# Mutating a nanobody against a bacterial DNA alkylation repair enzyme

The target was a bacterial DNA alkylation repair enzyme: MKRTGFVLMVQYVVHHKKAPDAKCLEFLQRIEEEASDQRNFVKKATNWCLRQIGKRNKHLHPIAIECAERIARQESSSAKWIAADALREFRSEGVLRRLFT

The starting nanobody (VHH), numbered sequentially along its chain, was: QVQLQQSGGGLVQAGGSLRLSCAASGRTFSTYTMGWFRQAPGKEREFVGGISHRSGSTTYADSVRGRFTISRDDAKATVYLQMNSLKPEDTAVYYCATTLLTRVTSDEALYYIWGQGTQVTVSS

Co-folded model of the target and the binder:
């Protein structure tokens, strides 16, 4: 994995709240590709980026959930943790009220 | 993009039965928490009941408890509302809806995908 490119992607998502949805969709693909990387910093950054995208707006939210569900089906303990943690947050009442009410 | 397609409504005499269906299509989420709402003419939409994500636990409004049963077929991505002992006051447009919560809620604001609605008319 190219560490610098992935770190820059995470920083971009975190600091650019107005990033176009199309860019976030590209990042979801990259997140899915990196989800099986067992290294702790990659796992945490992947999870954090996924959660930031899925909380961005009501258009991206269901797409991020589908991405998390695909990640959950990977044969990797890191992927399963990333997905379970993200889905728990995405399905929380607080997030849903903020995005849909 | 989940879409909900409803079917099964119609006209029935008081005391009769109907079964409503709500099929999810597109990107199917057979594990969604599903709710049923209804709206009679001139009234606000009200909660009827729902079935929770994964556990299958059901919840019902007091007005329909014991008469209505909600079930789900995950293989067909379909939720059913079996309505027995129908009364004229059950006349309404019935809506199915999904929430991403893992529990049923009566708060319609938390349901973000709605079916098109199905008319149920109960004659006396």
């Amino acid at each position: 994995m190219k560490r610098t490119g992935f770190v820059l992607m995470v920083q971009y998502v975190v600091h650019h709240k107005k990033a176009p949805d199309a860019k976030c969709l590209e990042f979801l693909q990259r997140i899915e590709e990196e989800a099986s990387d067992q290294r702790n910093f990659v796992k945490k950054a992947t999870n954090w980026c996924l959660r930031q995208i899925g909380k961005r707006n009501k258009h991206l939210h269901p797409i991020a959930i589908e991405c998390a569900e695909r990640i959950a089906r990977q044969e990797s303990s890191s992927a399963k943790w990333i997905a379970a943690d993200a889905l728990r947050e995405f399905r929380s009442e607080g997030v849903l009220r903020r995005l849909f009410t | 993009q989940v879409q909900l397609q409803q079917s099964g409504g119609g006209l029935v005499q008081a005391g009769g039965s109907l079964r409503l269906s709500c099929a999810a299509s597109g990107r199917t989420f057979s594990t969604y928490t599903m709710g049923w709402f209804r709206q009679a003419p001139g009234k606000e939409r009200e909660f009827v009941g729902g079935i929770s994500h994964r556990s299958g636990s059901t919840t019902y409004a007091d007005s329909v408890r014991g008469r209505f049963t909600i079930s789900r077929d995950d293989a067909k991505a379909t939720v059913y509302l079996q309505m027995n002992s129908l009364k004229p006051e059950d006349t309404a447009v019935y809506y199915c809806a999904t929430t991403l919560l893992t529990r049923v809620t009566s708060d319609e604001a938390l349901y973000y995908i709605w079916g098109q609605g199905t008319q149920v008319t109960v004659s006396s």

All structures and binding outcomes here came from computed models of the interface, not from measurements.

## Trial 1: Leu100→Tyr, Leu101→Glu

Making Leu100→Tyr and Leu101→Glu in the binder's CDR3 decreased predicted affinity, so the starting design remained the running best. Leu100 had rested against target Ile65 and Leu96, and Leu101 against target Glu93 and Leu96. The variant could not be placed reliably, leaving its contacts unknown. A glutamate near the target's acidic Glu93 was a plausible liability, as was the bulk of tyrosine.

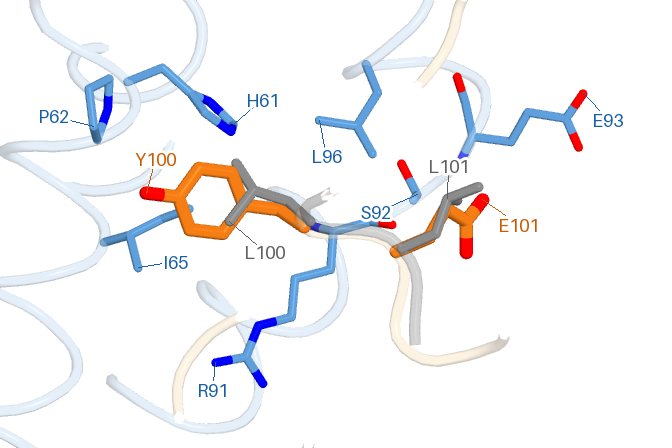
Leu100→Tyr and Leu101→Glu, with old side chains in gray, new ones in orange, and target residues including Ile65, Glu93 and Leu96 in blue. The close-ups each come from a single predicted structure, whose polar contacts are dashed; the text counts only contacts that most of the models share.

## Trial 2: Leu100→Met, Leu101→Phe, Leu110→Glu

The CDR3 mutations Leu100→Met, Leu101→Phe and Leu110→Glu were predicted to be highly damaging and were dropped. All three leucines had touched target Leu96, with Leu110 also lying against target Glu93 and Arg97. No dependable binding mode emerged. Reshaping this hydrophobic cluster while adding a charge may have spoiled its fit.

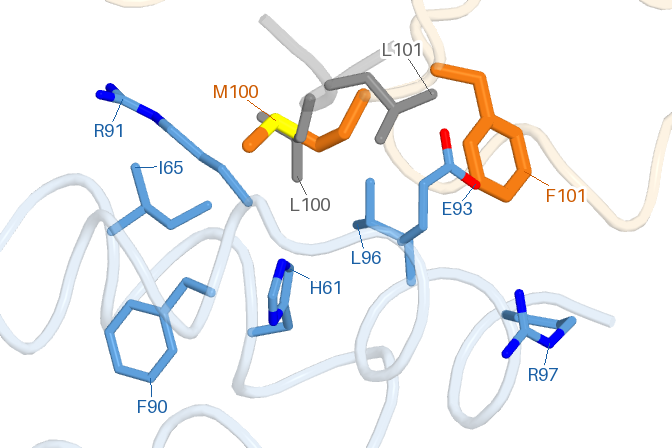
Leu100→Met and Leu101→Phe beside target Ile65, Glu93 and Leu96.

## Trial 3: Leu100→Ile, Tyr112→Gly

Leu100→Ile with Tyr112→Gly, both in CDR3, had a strongly negative predicted effect and left the running best unchanged. Leu100 had met target Ile65 and Leu96, while Tyr112 had leaned on target Phe100. The new contacts were uncertain, but glycine offers no side chain for packing and can loosen a loop, and isoleucine branches closer to the backbone than leucine.

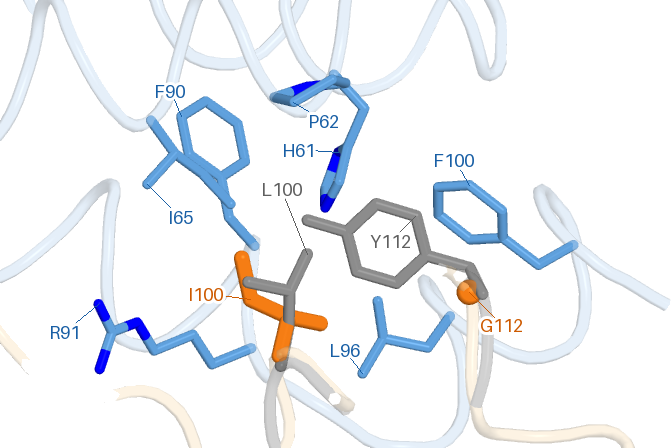
Leu100→Ile and Tyr112→Gly overlaid on the earlier pose, with target Ile65, Leu96 and Phe100.

## Trial 4: Thr31→Ile, Tyr112→Asp

Predicted affinity increased greatly with Thr31→Ile in CDR1 and Tyr112→Asp in CDR3, and this variant became the running best. Thr31 had lacked a consistent contact, whereas Ile31 packed against target Ile65 and formed a backbone hydrogen bond to target Arg91. Asp112 still touched target Phe100 and added a salt bridge to target Lys58. Elsewhere, binder Thr28 gained hydrogen bonds to target Glu66, and binder Leu110 left target Leu96.

Both substitutions looked chemically suitable, pairing one hydrophobic side chain with another and an acid with a lysine, but their contributions could not be separated.

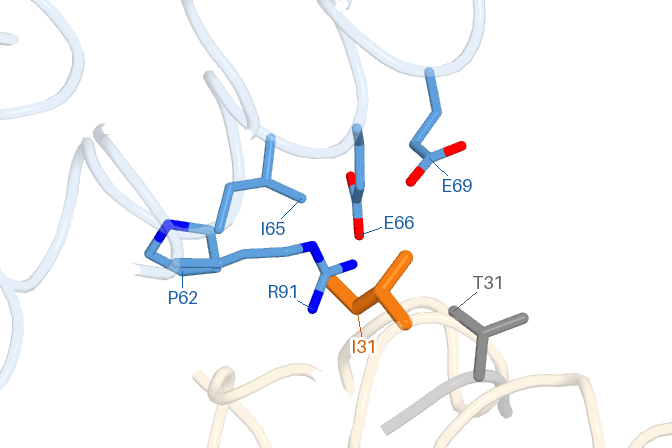
Thr31→Ile with the old binder overlaid on the new pose, near target Ile65, Glu66 and Arg91.

## Trial 5: Ile31→Gln, His53→Gln, Leu100→Arg

Ile31→Gln, His53→Gln and Leu100→Arg, one in each CDR, were predicted to be severely deleterious and were discarded. Ile31 and Leu100 had both covered target Ile65 and made backbone hydrogen bonds to target Arg91, which His53 only grazed. The model gave no trustworthy placement, possibly because polar side chains were poor partners for the nonpolar surface around target Ile65.

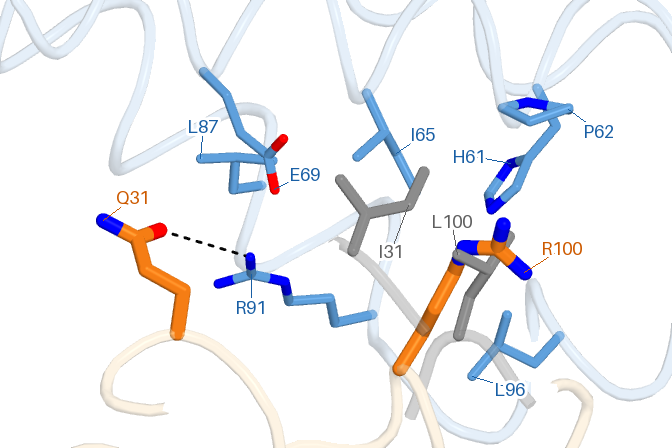
Leu100→Arg and Ile31→Gln among target Pro62, Ile65 and Arg91.

## Trial 6: Thr28→Gln, Tyr111→Lys

Combining Thr28→Gln in CDR1 with Tyr111→Lys in CDR3 sharply decreased predicted affinity, and neither was kept. Thr28 had held target Glu66 through packing and through backbone and side-chain hydrogen bonds, while Tyr111 had no regular partner. The variant's pose was unresolved. Glutamine may have been too long for that arrangement, or the tyrosine may have supported CDR3 internally.

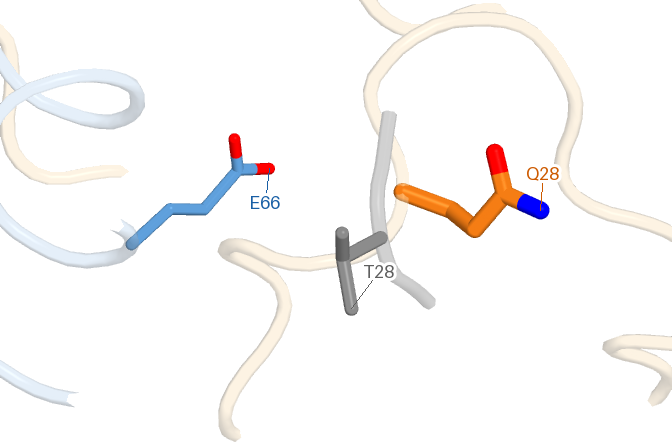
Thr28→Gln superimposed on the earlier pose, next to target Glu66.

## Trial 7: His53→Trp, Thr102→Glu, Leu110→Phe

The predicted effect of His53→Trp in CDR2 plus Thr102→Glu and Leu110→Phe in CDR3 was strongly negative, so the running best stood. Thr102 and, marginally, His53 had touched target Arg91, and Leu110 had lain against target Glu93 and Arg97. The larger aromatic groups might have crowded the interface, although without a reliable pose no single mutation could be blamed.

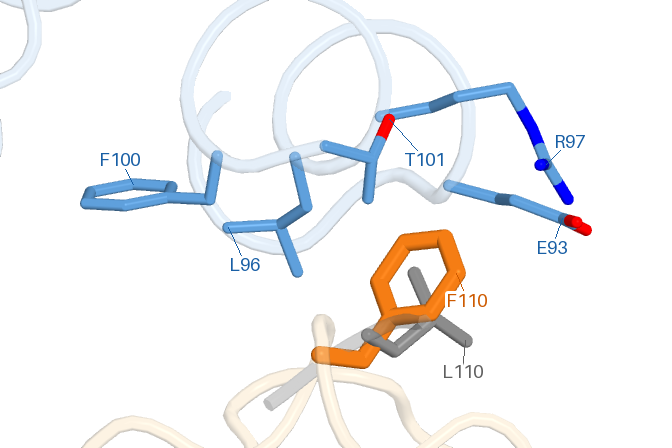
Leu110→Phe with target Glu93, Leu96, Arg97 and Phe100.

## Trial 8: Arg54→Ser, Leu100→Val, Tyr111→Ser

Arg54→Ser in CDR2, together with Leu100→Val and Tyr111→Ser in CDR3, was predicted to be very damaging and was set aside. Arg54 had formed a salt bridge with target Glu69, Leu100 had packed against target Pro62 and Ile65, and Tyr111 had no persistent contact. The new complex was too uncertain to interpret, but serine cannot supply that charge and valine has less reach than leucine.

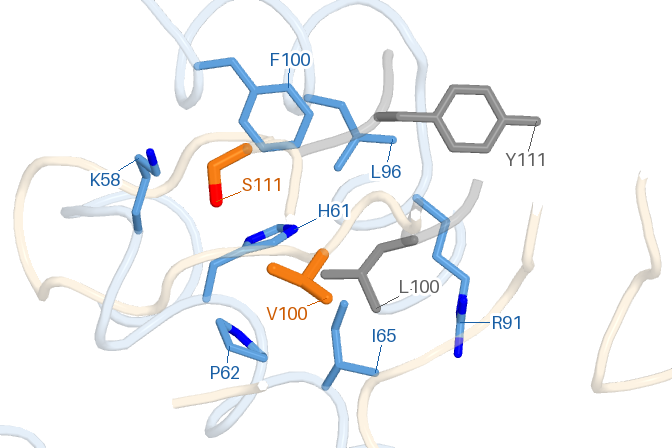
Leu100→Val and Tyr111→Ser overlaid on the earlier pose, with target Lys58, Pro62 and Ile65.

## Trial 9: Ser52→Asn

On its own, Ser52→Asn in CDR2 greatly decreased predicted affinity and was not retained. Neither residue consistently touched the target, yet binder Thr28 lost its hydrogen bonds to target Glu66, and binder Ile31 came off target Ile65. This suggested an indirect effect, perhaps with the larger asparagine disturbing the neighbouring CDR1 loop.

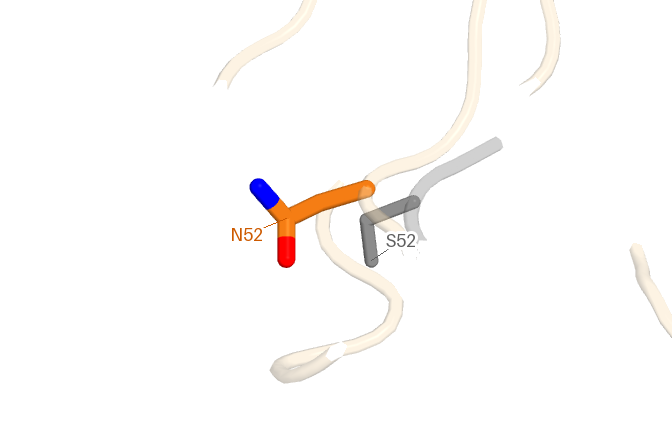
Ser52→Asn, with no target residue close enough to draw.

## Trial 10: Thr33→Asn

Thr33→Asn in CDR1 was predicted to be beneficial and entered the running best. Position 33 had no stable target contact before or after. However, binder Ile31 now also reached target Pro62, and binder His53 packed against and hydrogen-bonded to target Arg91. In exchange, binder Thr102 stopped packing against target Arg91, and binder Arg103 lost its salt bridge to target Glu93. A small rearrangement of the loops was a possible explanation.

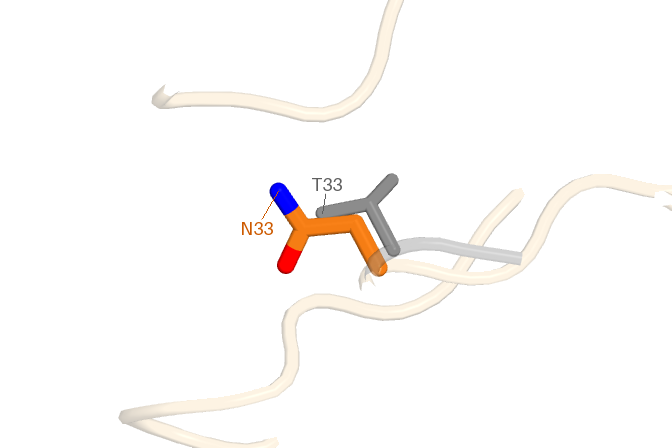
Thr33→Asn, with no target residue within drawing range.

## Trial 11: Leu100→Arg

Tested alone, Leu100→Arg in CDR3 had a large negative predicted effect and was rejected. Arginine preserved the backbone hydrogen bond to target Arg91 but packed against target Leu96 instead of Pro62 and Ile65. The nanobody shifted, and target Glu66 lost its salt bridge with binder Arg27 and its hydrogen bonds with binder Thr28. The contacts given up in trial 10 returned but apparently could not compensate, suggesting that leucine helped anchor the whole pose.

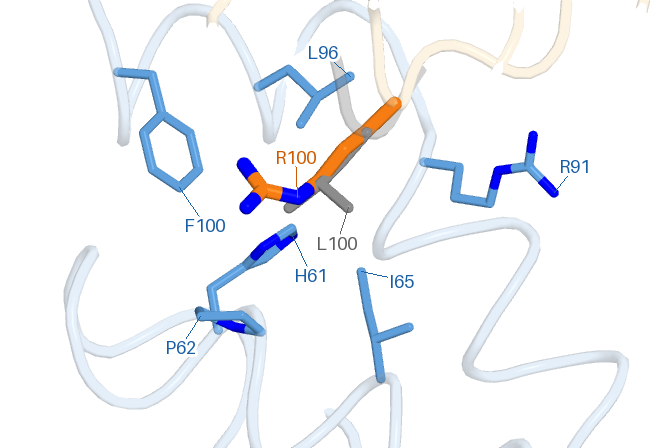
Leu100→Arg amid target Pro62, Ile65, Arg91 and Leu96.

## Trial 12: Tyr32→Asp

Predicted affinity decreased steeply with Tyr32→Asp in CDR1, which went no further. Tyr32 had only brushed target Pro62, and Asp32 found no lasting partner. The binder moved, separating its Thr28 from target Glu66, while CDR3 picked up contacts with target Arg91, Glu93 and Leu96. The ring may have mattered more for supporting the loops than for touching the target.

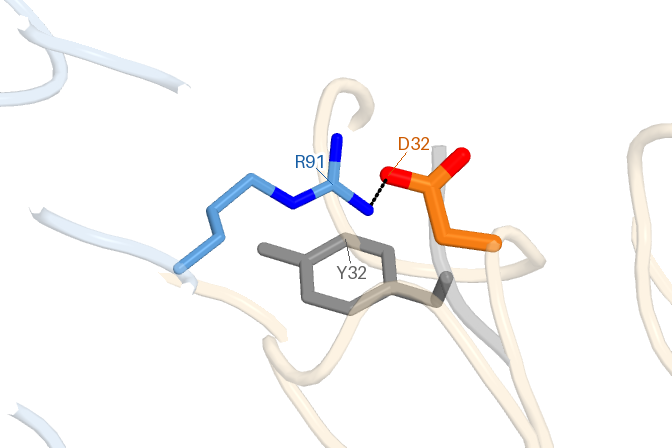
Tyr32→Asp with the old binder superimposed on the new pose, near target Arg91.

## Trial 13: Thr28→Asn, Leu100→Ser

Thr28→Asn in CDR1 and Leu100→Ser in CDR3 were predicted to be strongly deleterious, leaving the running best in place. Asn28 retained packing and a hydrogen bond with target Glu66 but lost the backbone bond. Ser100, like arginine before it, kept its backbone bond to target Arg91 and traded target Pro62 and Ile65 for Leu96. Binder Ile31 also withdrew from target Pro62, Ile65 and Glu66, so poorer coverage of that helix was a likely cause.

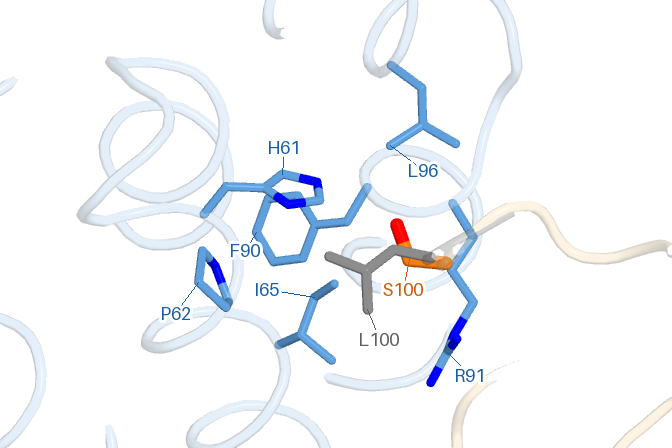
Leu100→Ser alongside target Pro62, Ile65, Arg91 and Leu96.

## Trial 14: Leu110→Tyr

The CDR3 mutation Leu110→Tyr was predicted to be highly damaging and was not carried forward. Tyrosine maintained the packing against target Glu93 and Arg97 and even hydrogen-bonded to the latter. However, the salt bridges from binder Asp107 to target Arg97 and from binder Asp112 to target Lys58 disappeared. Accommodating the ring seemed to cost more than its hydrogen bond returned.

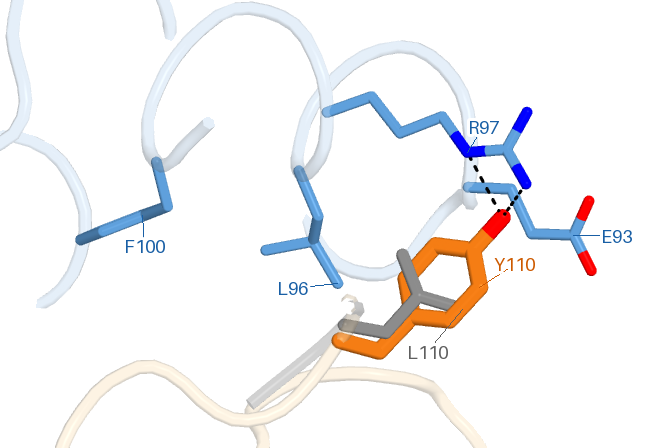
Leu110→Tyr facing target Glu93, Leu96, Arg97 and Phe100.

## Trial 15: Arg27→Leu, Thr99→Ser, Thr102→Glu

Arg27→Leu in CDR1 with Thr99→Ser and Thr102→Glu in CDR3 was predicted to be advantageous, and all three joined the running best. Leu27 gave up the salt bridge to target Glu66, and Ser99, like threonine, only skimmed target Leu96. Glu102 kept the backbone-to-backbone hydrogen bond with target Arg91 and replaced threonine's additional hydrogen bond with packing. Binder Thr28 lost its backbone bond to target Glu66, and binder His53 its hydrogen bond to target Arg91.

These contacts did not readily explain the gain. An acid near the target's Arg91 may have helped, but no salt bridge appeared, and the same mutation had been part of the unfavorable combination in trial 7.

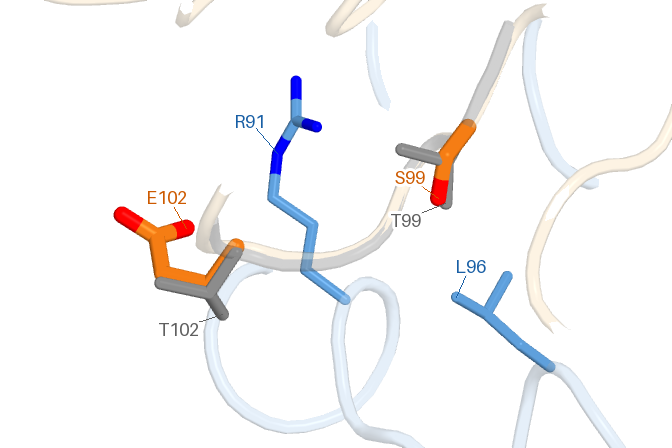
Thr102→Glu and Thr99→Ser with target Arg91 and Leu96.

## Trial 16: Leu110→Arg

With Leu110→Arg in CDR3, predicted affinity decreased substantially, and the running best held. Arginine formed a salt bridge with target Glu93 but no longer packed against target Arg97, whose like charge may have repelled it. Binder Leu100 exchanged target Pro62 for Leu96 and Phe100, and binder Glu102 lost its backbone bond to target Arg91. As with tyrosine, a new polar contact came with losses elsewhere.

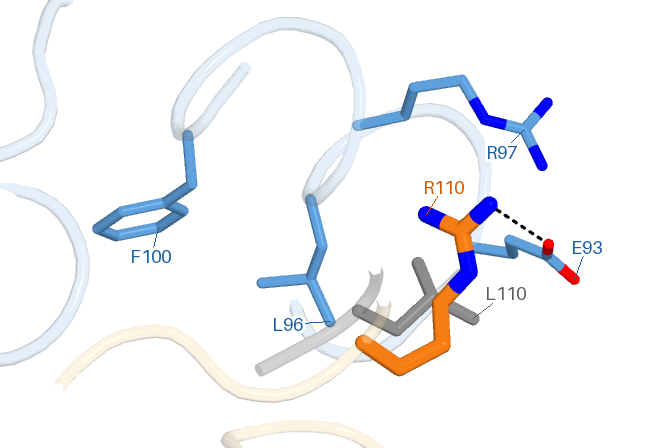
Leu110→Arg near target Glu93, Leu96, Arg97 and Phe100.

## The overall best design

The design from trial 15 was the best overall, with predicted affinity far above that of the start. It carried Arg27→Leu, Thr31→Ile, Thr33→Asn, Thr99→Ser, Thr102→Glu and Tyr112→Asp, and its interface was modelled with confidence.

Final sequence: QVQLQQSGGGLVQAGGSLRLSCAASGLTFSIYNMGWFRQAPGKEREFVGGISHRSGSTTYADSVRGRFTISRDDAKATVYLQMNSLKPEDTAVYYCATSLLERVTSDEALYDIWGQGTQVTVSS

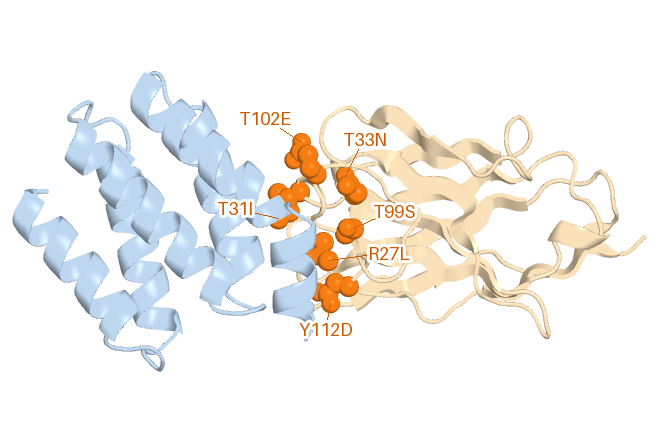
The whole final complex, with the target in pale blue, the binder in pale orange and side chains that differ from the start as orange spheres.

## What this target wanted from a binder

The predictions favored aliphatic side chains over target Pro62 and Ile65, supplied by binder Ile31 and Leu100. Every variant that replaced Leu100 fared worse, although only arginine was tested alone. Binder Leu101 and Leu110 covered the helix bearing target Glu93, Leu96 and Arg97, where leucine at 110 outperformed both tyrosine and arginine.

Around that packing, the favored models had a short hydrogen-bonding residue, binder Thr28, at target Glu66, and backbone hydrogen bonds from binder positions 31, 100 and 102 to target Arg91. Acidic binder residues Asp107 and Asp112 paired with target Arg97 and Lys58, respectively.

The predictions argued against putting polar or charged residues on the nonpolar patch, or enlarging a side chain to gain one bond at the expense of its neighbours. They also favored keeping binder Tyr32 and Ser52 and placing asparagine at 33, positions that made little or no target contact but probably helped arrange the loops that did.